# A helical minibinder against a streptococcal DUF6429 protein

The target is a DUF6429 family protein from a Streptococcus species: MVKRSAEQAQLDLTLALMYLNRFRERLPKSWGDVKAPYQSWKDYDFDVINQLDEDALIYQSSHRAKYITLTEDGIARAKAILSELEIEDFDF

The starting binder has 91 residues: SLTKEEEAEEIAEFMKDALKHYLKEKDDDRFLQIAIFATKQVIANFKSFKSLTVKQIRSIYREVLSAVKKEGLSDEEIVELFKKKLLEALQ

The predicted pose of the binder on its target:
Amino acid sequence: MVKRSAEQAQLDLTLALMYLNRFRERLPKSWGDVKAPYQSWKDYDFDVINQLDEDALIYQSSHRAKYITLTEDGIARAKAILSELEIEDFDF
Amino acid sequence: SLTKEEEAEEIAEFMKDALKHYLKEKDDDRFLQIAIFATKQVIANFKSFKSLTVKQIRSIYREVLSAVKKEGLSDEEIVELFKKKLLEALQ
């Protein structure tokens, strides 16, 4: 089994942690079937955040934003990491 | 079937509601991100606009928000501005 680099592990583990700590806001009922995206606190190394955003695994609206939004690709990647680590995935 | 203009109007009405929700929440960045991603879901239902990217939607929100904060637009003016920006993004 090929081990990932420490740099790649930092990106992967941060993304997985964002996913584990995800939340979603309640939206107005007038918005119909629209679902709030999953979000997480932007409380990690800026270089890691910027790389995950550049890779389209998360979205940040600005460098000063306090939150990130998990993209579909980011969620899929995080789930794959959880599976590799044998961590149970969950829905709220 | 809706025309491109009619689709833009429908999307712009939603974007106006989402912008006002963001403004009501004291410009909290999380609600701007919510507006952007909710809009991405909405436009998936409209054939003319489903190719718009998150970055394009963000740009439209930022431009309209800037105008609203600078001049204080009415709801109708906000809708018309969103509609204009949506149509321009397709070019």

The site includes the target's helical Trp31, loop residues such as Glu25, Pro37, Tyr59 and Ser61, and strand residues Gln39, Tyr67 and Thr69. Binder helix 1 lies against target Trp31, helix 2 crosses the site, and helix 3 meets target Tyr59. Below, residues belong to the binder unless assigned to the target. Every structure and binding outcome here is a computational prediction, not a measurement.

## Around target Trp31

Design 1 makes F31I/A38K in the starting binder, where Phe31 rests on target Glu25 and Ala38 on target Trp31. Predicted binding is far weaker, and no reliable complex emerges. A long, charged lysine may not fit where alanine sat, though losing the phenyl ring could also matter.

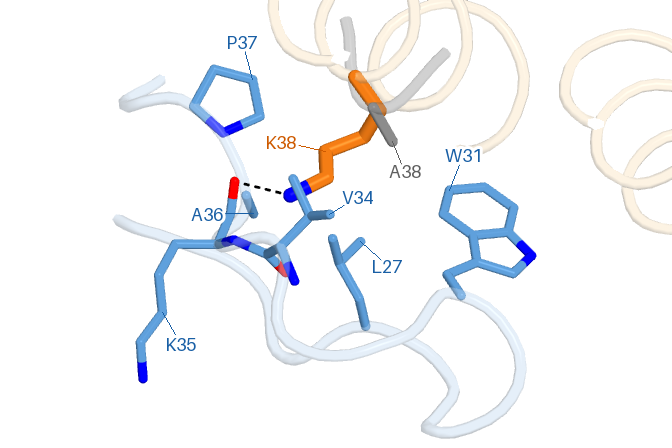
A38K near target Trp31, Val34 and Pro37, with the old side chain gray, the new one orange and target residues blue. These views use one predicted model apiece and draw its polar contacts as dashes; the discussion ignores those that don't recur across predictions.

Design 2, F31W/V54E, changes the same Phe31 along with Val54, which touches target Tyr59. The calculation favors it, making it the current lead. The new tryptophan spans target Glu25, Leu27 and Trp31, while Glu54 has no consistent partner. The larger ring plausibly covers more nonpolar surface, but neither mutation is tested alone.

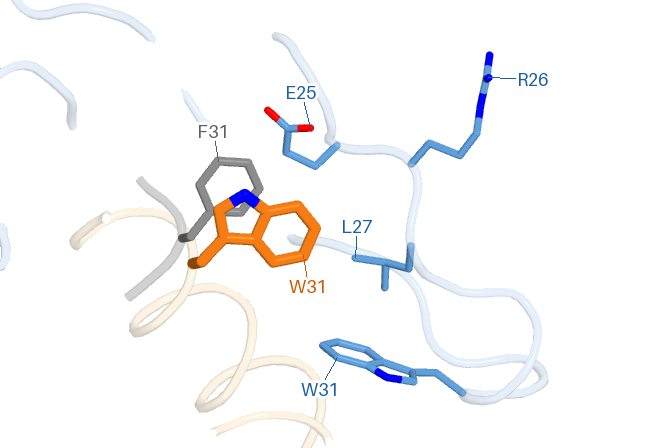
F31W beside target Glu25, Leu27 and Trp31.

## The patch around target Glu25

Design 3 introduces F14S/R30V. Phe14 lies on target Trp31. Arg30 forms a salt bridge with target Glu25, hydrogen-bonds to target Gln39 and contacts the target's Phe23, Trp41 and Tyr67. The pair is strongly disfavored, and the model cannot place the binder with confidence. Shortening both side chains probably removes support at two places.

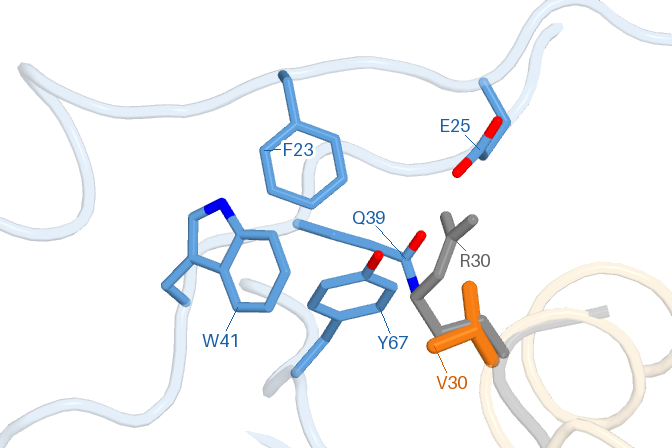
R30V near target Phe23, Glu25, Gln39, Trp41 and Tyr67.

Design 4 replaces the same two residues through F14V/R30V. Again, predicted binding is much weaker. Val14 loses steady contact, and Val30 reaches only target Tyr67. Keeping position 14 hydrophobic is apparently not enough to rescue this pair.

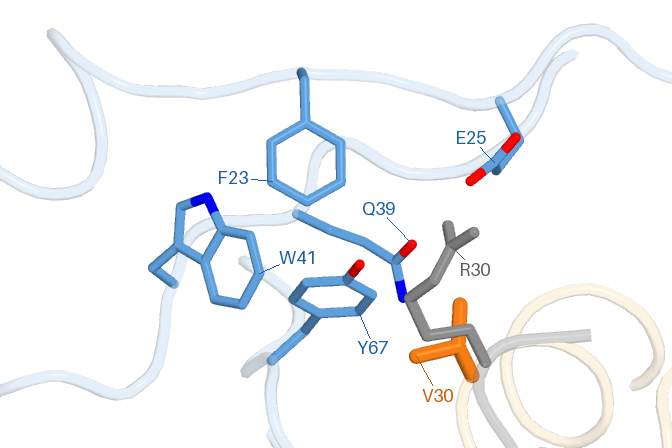
R30V with target Glu25, Gln39 and Tyr67.

Design 5, R30Y/V42T, alters Arg30 and Val42, which only grazes target Val34. Predicted binding weakens sharply. Tyr30 contacts the target's Phe23, Gln39 and Tyr67 and hydrogen-bonds to its Glu25, but cannot form a salt bridge. Since Thr42 stays peripheral, losing arginine is the likelier cause.

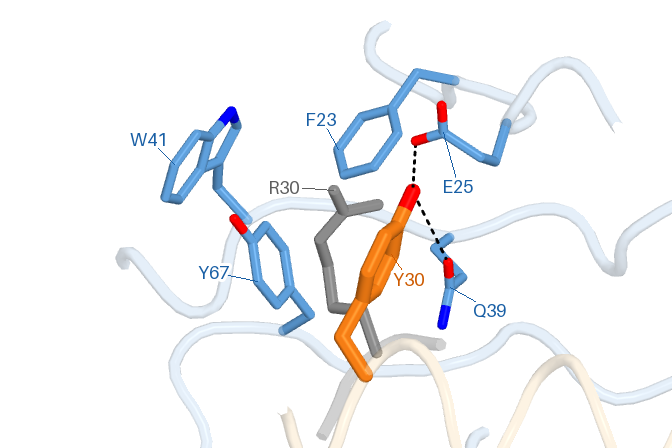
R30Y among target Phe23, Glu25, Gln39 and Tyr67.

## Along helix 2

In design 6, A18L/D29E, the original Ala18 touches target Trp31, and Asp29 hydrogen-bonds to target Ser61 and Tyr67. The calculation disfavors the change. Leu18 still meets the tryptophan, but Glu29 retains only a hydrogen bond from its backbone to target Tyr67. The extra methylene may misplace the carboxylate.

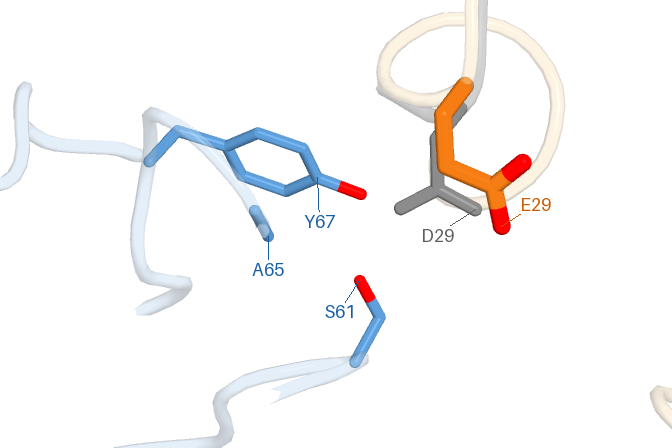
D29E near target Ser61, Ala65 and Tyr67.

Design 7, A18G/Q33I, changes Ala18 again, plus Gln33, which sits against target Ser61 and Tyr67. Predicted binding is weaker. Ile33 contacts target Tyr59, Ser61 and Thr69, while Gly18 hardly reaches target Trp31. Glycine may cost both packing and helix stability.

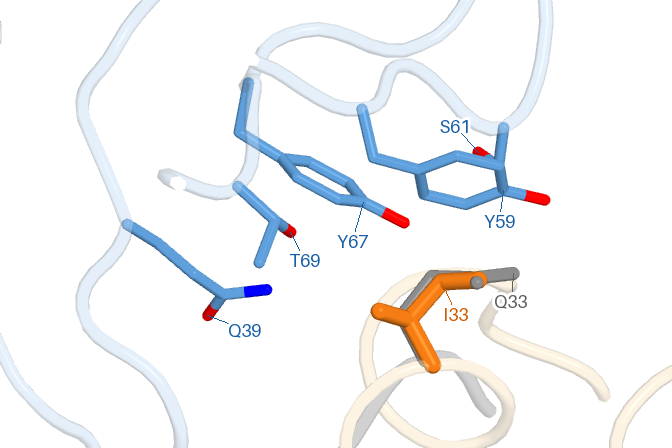
Q33I beside target Tyr59, Ser61 and Thr69.

Design 8, Q33V/R62I, pairs that glutamine with Arg62, which brushes target Tyr59 and Ser61. Predicted binding is essentially unchanged, so design 2 remains the current lead. Val33 rests on target Tyr59 and Thr69, and Ile62 makes no lasting contact. Compact nonpolar packing seems able to stand in for glutamine here.

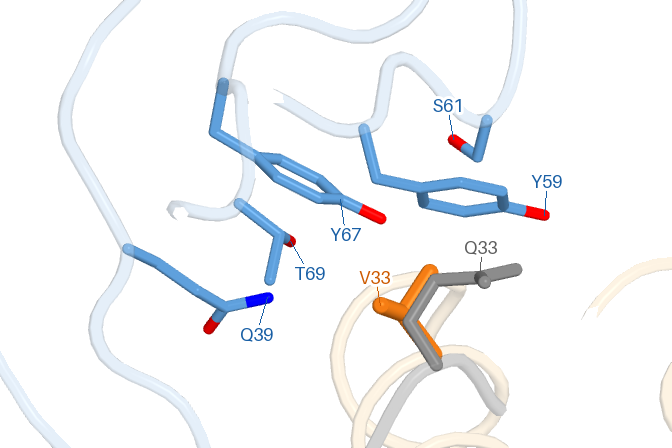
Q33V beside target Tyr59 and Thr69.

Design 9 carries F14L/I34K. Phe14 contacts target Trp31, and Ile34 nestles among target Glu25, Trp31 and Pro37. This combination is heavily disfavored and yields no dependable binding geometry. Burying lysine's charge could be costly even near a glutamate, and leucine may be a poor substitute for the ring.

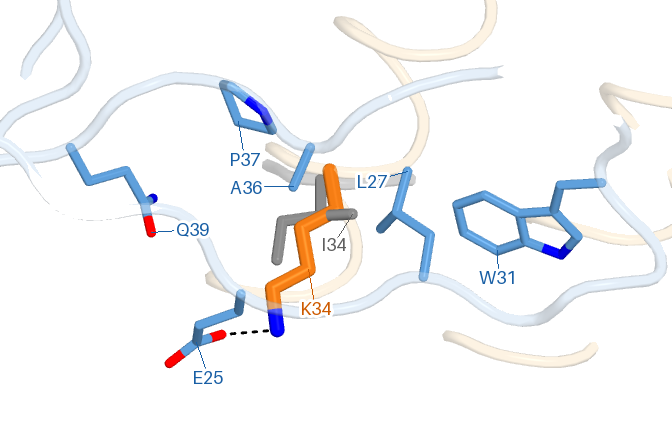
I34K near target Glu25, Trp31 and Pro37.

Design 10, R30E/F37R, replaces the salt-bridging Arg30 and Phe37, which lies along target Lys35, Ala36 and Pro37. Predicted binding is far weaker. Glu30 turns to the backbone of target Lys66 and Tyr67, and Arg37 keeps only target Pro37. Repulsion from target Glu25 probably contributes.

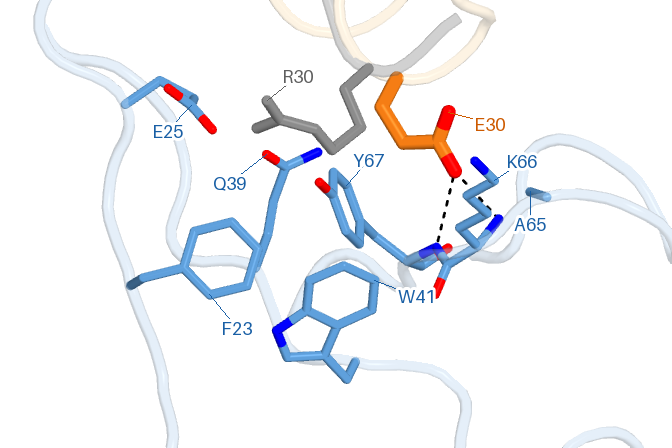
R30E with target Glu25, Ala65, Lys66 and Tyr67.

## Helix 1 and the middle of helix 2

Design 11 makes D17K/H21E. Asp17 has no regular partner, and His21 touches target Pro28 and Trp31. Predicted binding is stronger, and this becomes the current lead. Lys17 hydrogen-bonds to the backbone of target Ser30, while Glu21 preserves the histidine's contacts. Lysine's reach may help, as might attraction between the two new charges a helical turn apart.

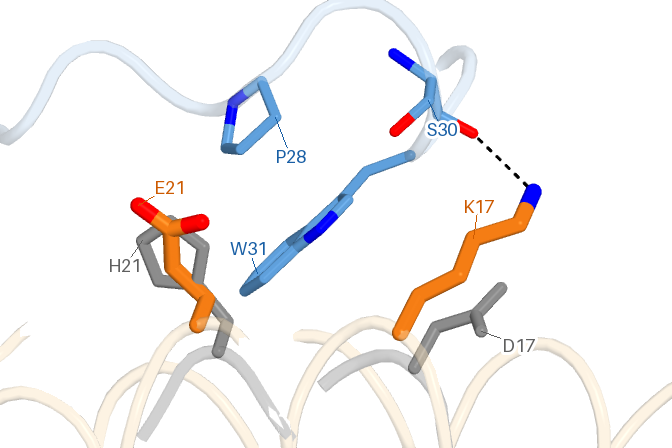
D17K and H21E near target Pro28, Ser30 and Trp31.

Design 12, R30I/Q33I, changes Arg30, still paired with target Glu25, and Gln33, now against target Tyr59 and Tyr67. The calculation strongly disfavors it. Ile30 touches target Glu25, Gln39 and Tyr67, and Ile33 touches target Tyr59, Ser61 and Thr69. Packing apparently cannot replace the salt bridge.

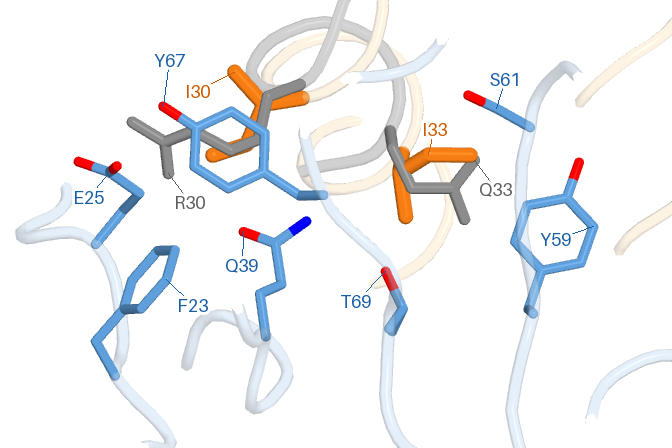
R30I and Q33I with target Glu25, Tyr59, Tyr67 and Thr69.

Design 13, D29E/F37R, revisits Asp29, bonded to target Ser61 and Tyr67, and Phe37, lying along target Lys35 to Pro37. Predicted binding weakens. Glu29 again keeps only its backbone bond. Arg37 retains target Pro37 and hydrogen-bonds to the backbone of target Leu70, which may not repay the lost aromatic packing.

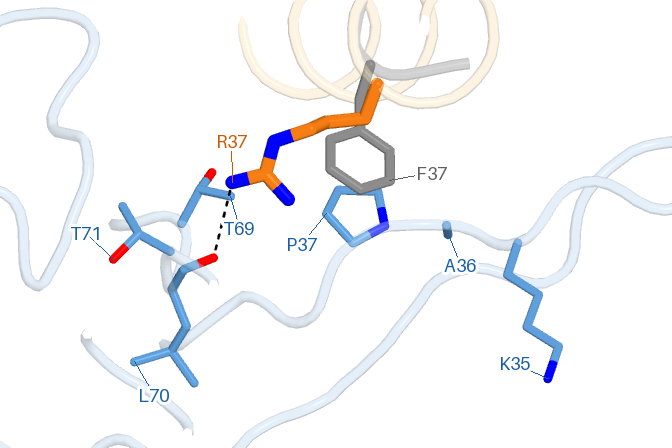
F37R near target Lys35, Pro37 and Leu70.

Design 14 introduces K17H/Q33N, where Lys17 bonds to target Ser30 and Gln33 contacts target Tyr59 and Tyr67. The result is much weaker predicted binding. His17 loses the bond, Asn33 only skims the surface, and Arg30 gives up some packing. Histidine may be too short, while asparagine seems to offer neither glutamine's reach nor valine's nonpolar surface.

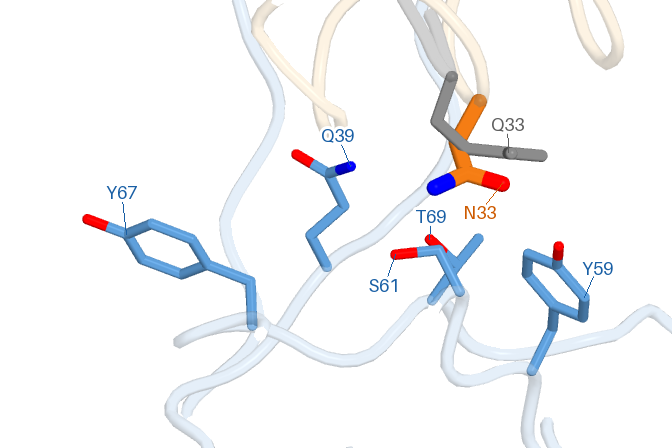
Q33N near target Gln39, Tyr59 and Ser61.

## From target Lys35 to Tyr59

Design 15 is Q41N/E54Y. Gln41 touches target Val34 and hydrogen-bonds to the backbone of target Lys35, while Glu54 has no stable contact. The pair is disfavored. Tyr54 reaches target Tyr59, but Asn41 loses the backbone bond, presumably because its amide falls short.

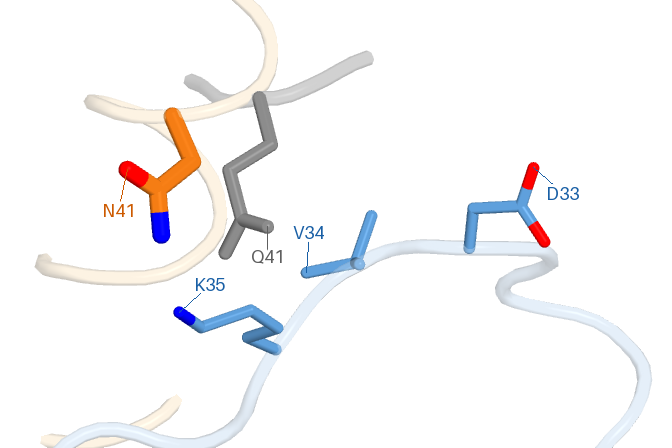
Q41N near target Val34 and Lys35.

Design 16, L32F/R58D, changes Leu32, which lacks a steady partner, and Arg58, which hydrogen-bonds to target Tyr59. Predicted binding strengthens, giving a new current lead. Phe32 settles on target Ser61, and Asp58 both bonds to and lies against target Tyr59. Asp29 shifts to target Ala65 and the backbone of target Lys66. A closer fit along this edge is plausible, though the credit cannot be divided.

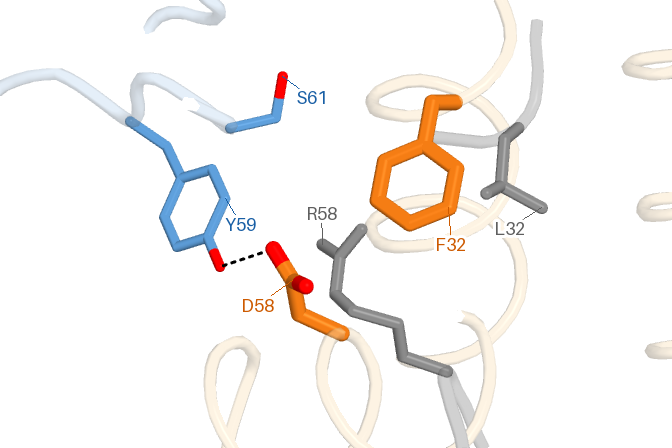
L32F and R58D beside target Tyr59 and Ser61.

Design 17, D29E/D58K, replaces both of those aspartates, one at target Ala65 and Lys66 and the other at target Tyr59. It is strongly disfavored. Glu29 bonds to target Ser61 and Tyr67. Lys58 keeps the hydrogen bond to target Tyr59 but not the packing, and Phe32 leaves target Ser61. The longer side chains may disturb the fit, although the contacts hardly explain so large a drop.

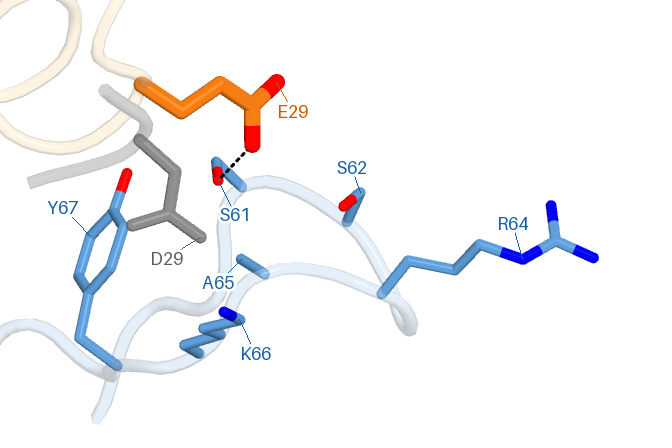
D29E near target Ser61, Ala65, Lys66 and Tyr67.

Design 18 makes Q41P/E54Q. Gln41 holds the backbone of target Lys35, and Glu54 now touches target Tyr59. Predicted binding is weaker. Neither replacement keeps a steady contact, and Ala38 leaves target Trp31. Proline cannot donate the hydrogen bond and may also distort helix 2.

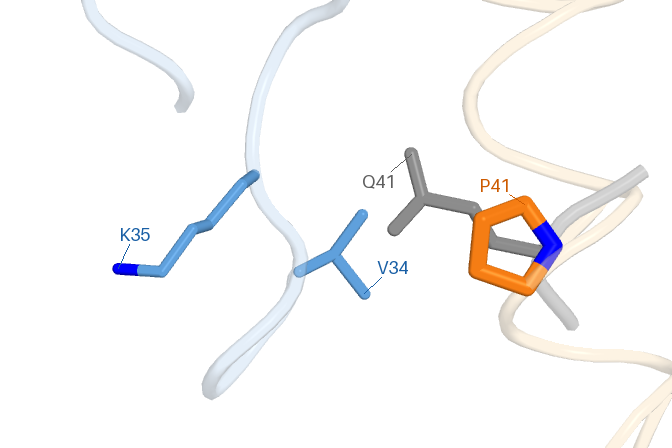
Q41P near target Val34 and Lys35.

Design 19, Q33R/Q41M, alters the same Gln41 and Gln33, which in the current lead hydrogen-bonds to target Ser61, Thr69 and the backbone of Tyr67. The calculation disfavors it by a wide margin. Arg33 bonds to target Tyr59 instead, and Met41 touches target Val34 and Lys35 without a hydrogen bond. Losing both sets of amide bonds, perhaps with crowding by arginine, is a likely explanation.

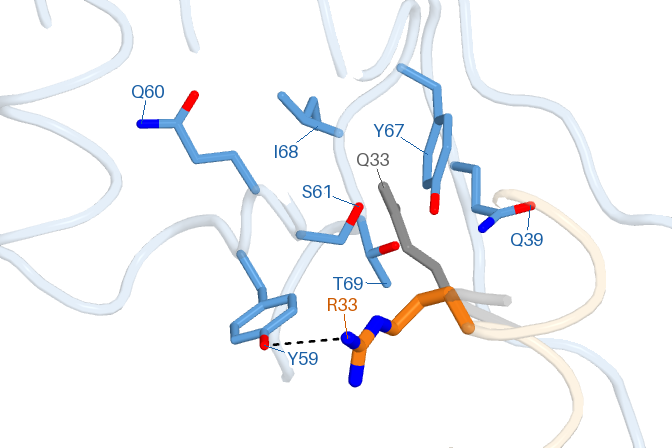
Q33R among target Tyr59, Ser61, Tyr67 and Thr69.

## What the target wants

Design 16 is the best overall. It carries D17K/H21E/F31W/L32F/V54E/R58D, with a confidently modelled interface and far stronger predicted binding than the start.

Its sequence is: SLTKEEEAEEIAEFMKKALKEYLKEKDDDRWFQIAIFATKQVIANFKSFKSLTEKQIDSIYREVLSAVKKEGLSDEEIVELFKKKLLEALQ

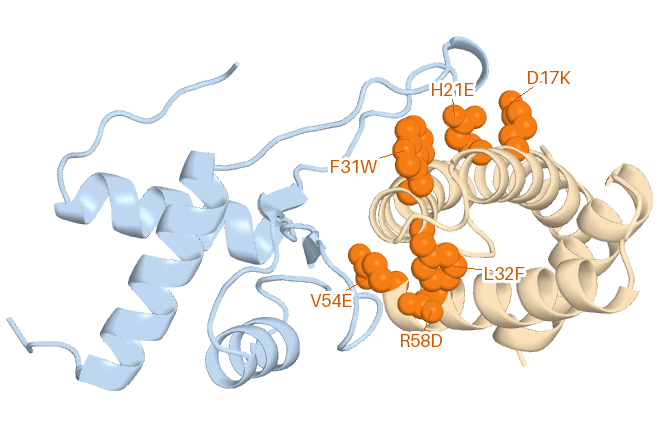
The final complex, with the target pale blue, the binder pale orange and side chains that differ from the start as orange spheres.

Because the mutations come in pairs, preferences at single positions are inferences. The clearest is for Arg30 opposite target Glu25, since every design replacing it is strongly disfavored. Around target Trp31, the predictions favor aromatic side chains at binder positions 14 and 31, nonpolar Ile34, and small alanines at 18 and 38, with Lys17 and Glu21 at the rim.

Elsewhere they favor Phe37 against target Pro37, Phe32 against target Ser61, short acidic side chains at 29 and 58, and glutamine at 41 to reach the target backbone. Position 33 suits glutamine, although valine is tolerated in one pairing. The predictions argue against positive charges at 33, 34, 37 and 38, lengthening Asp29, shortening either glutamine to asparagine, and placing glycine at 18 or proline at 41.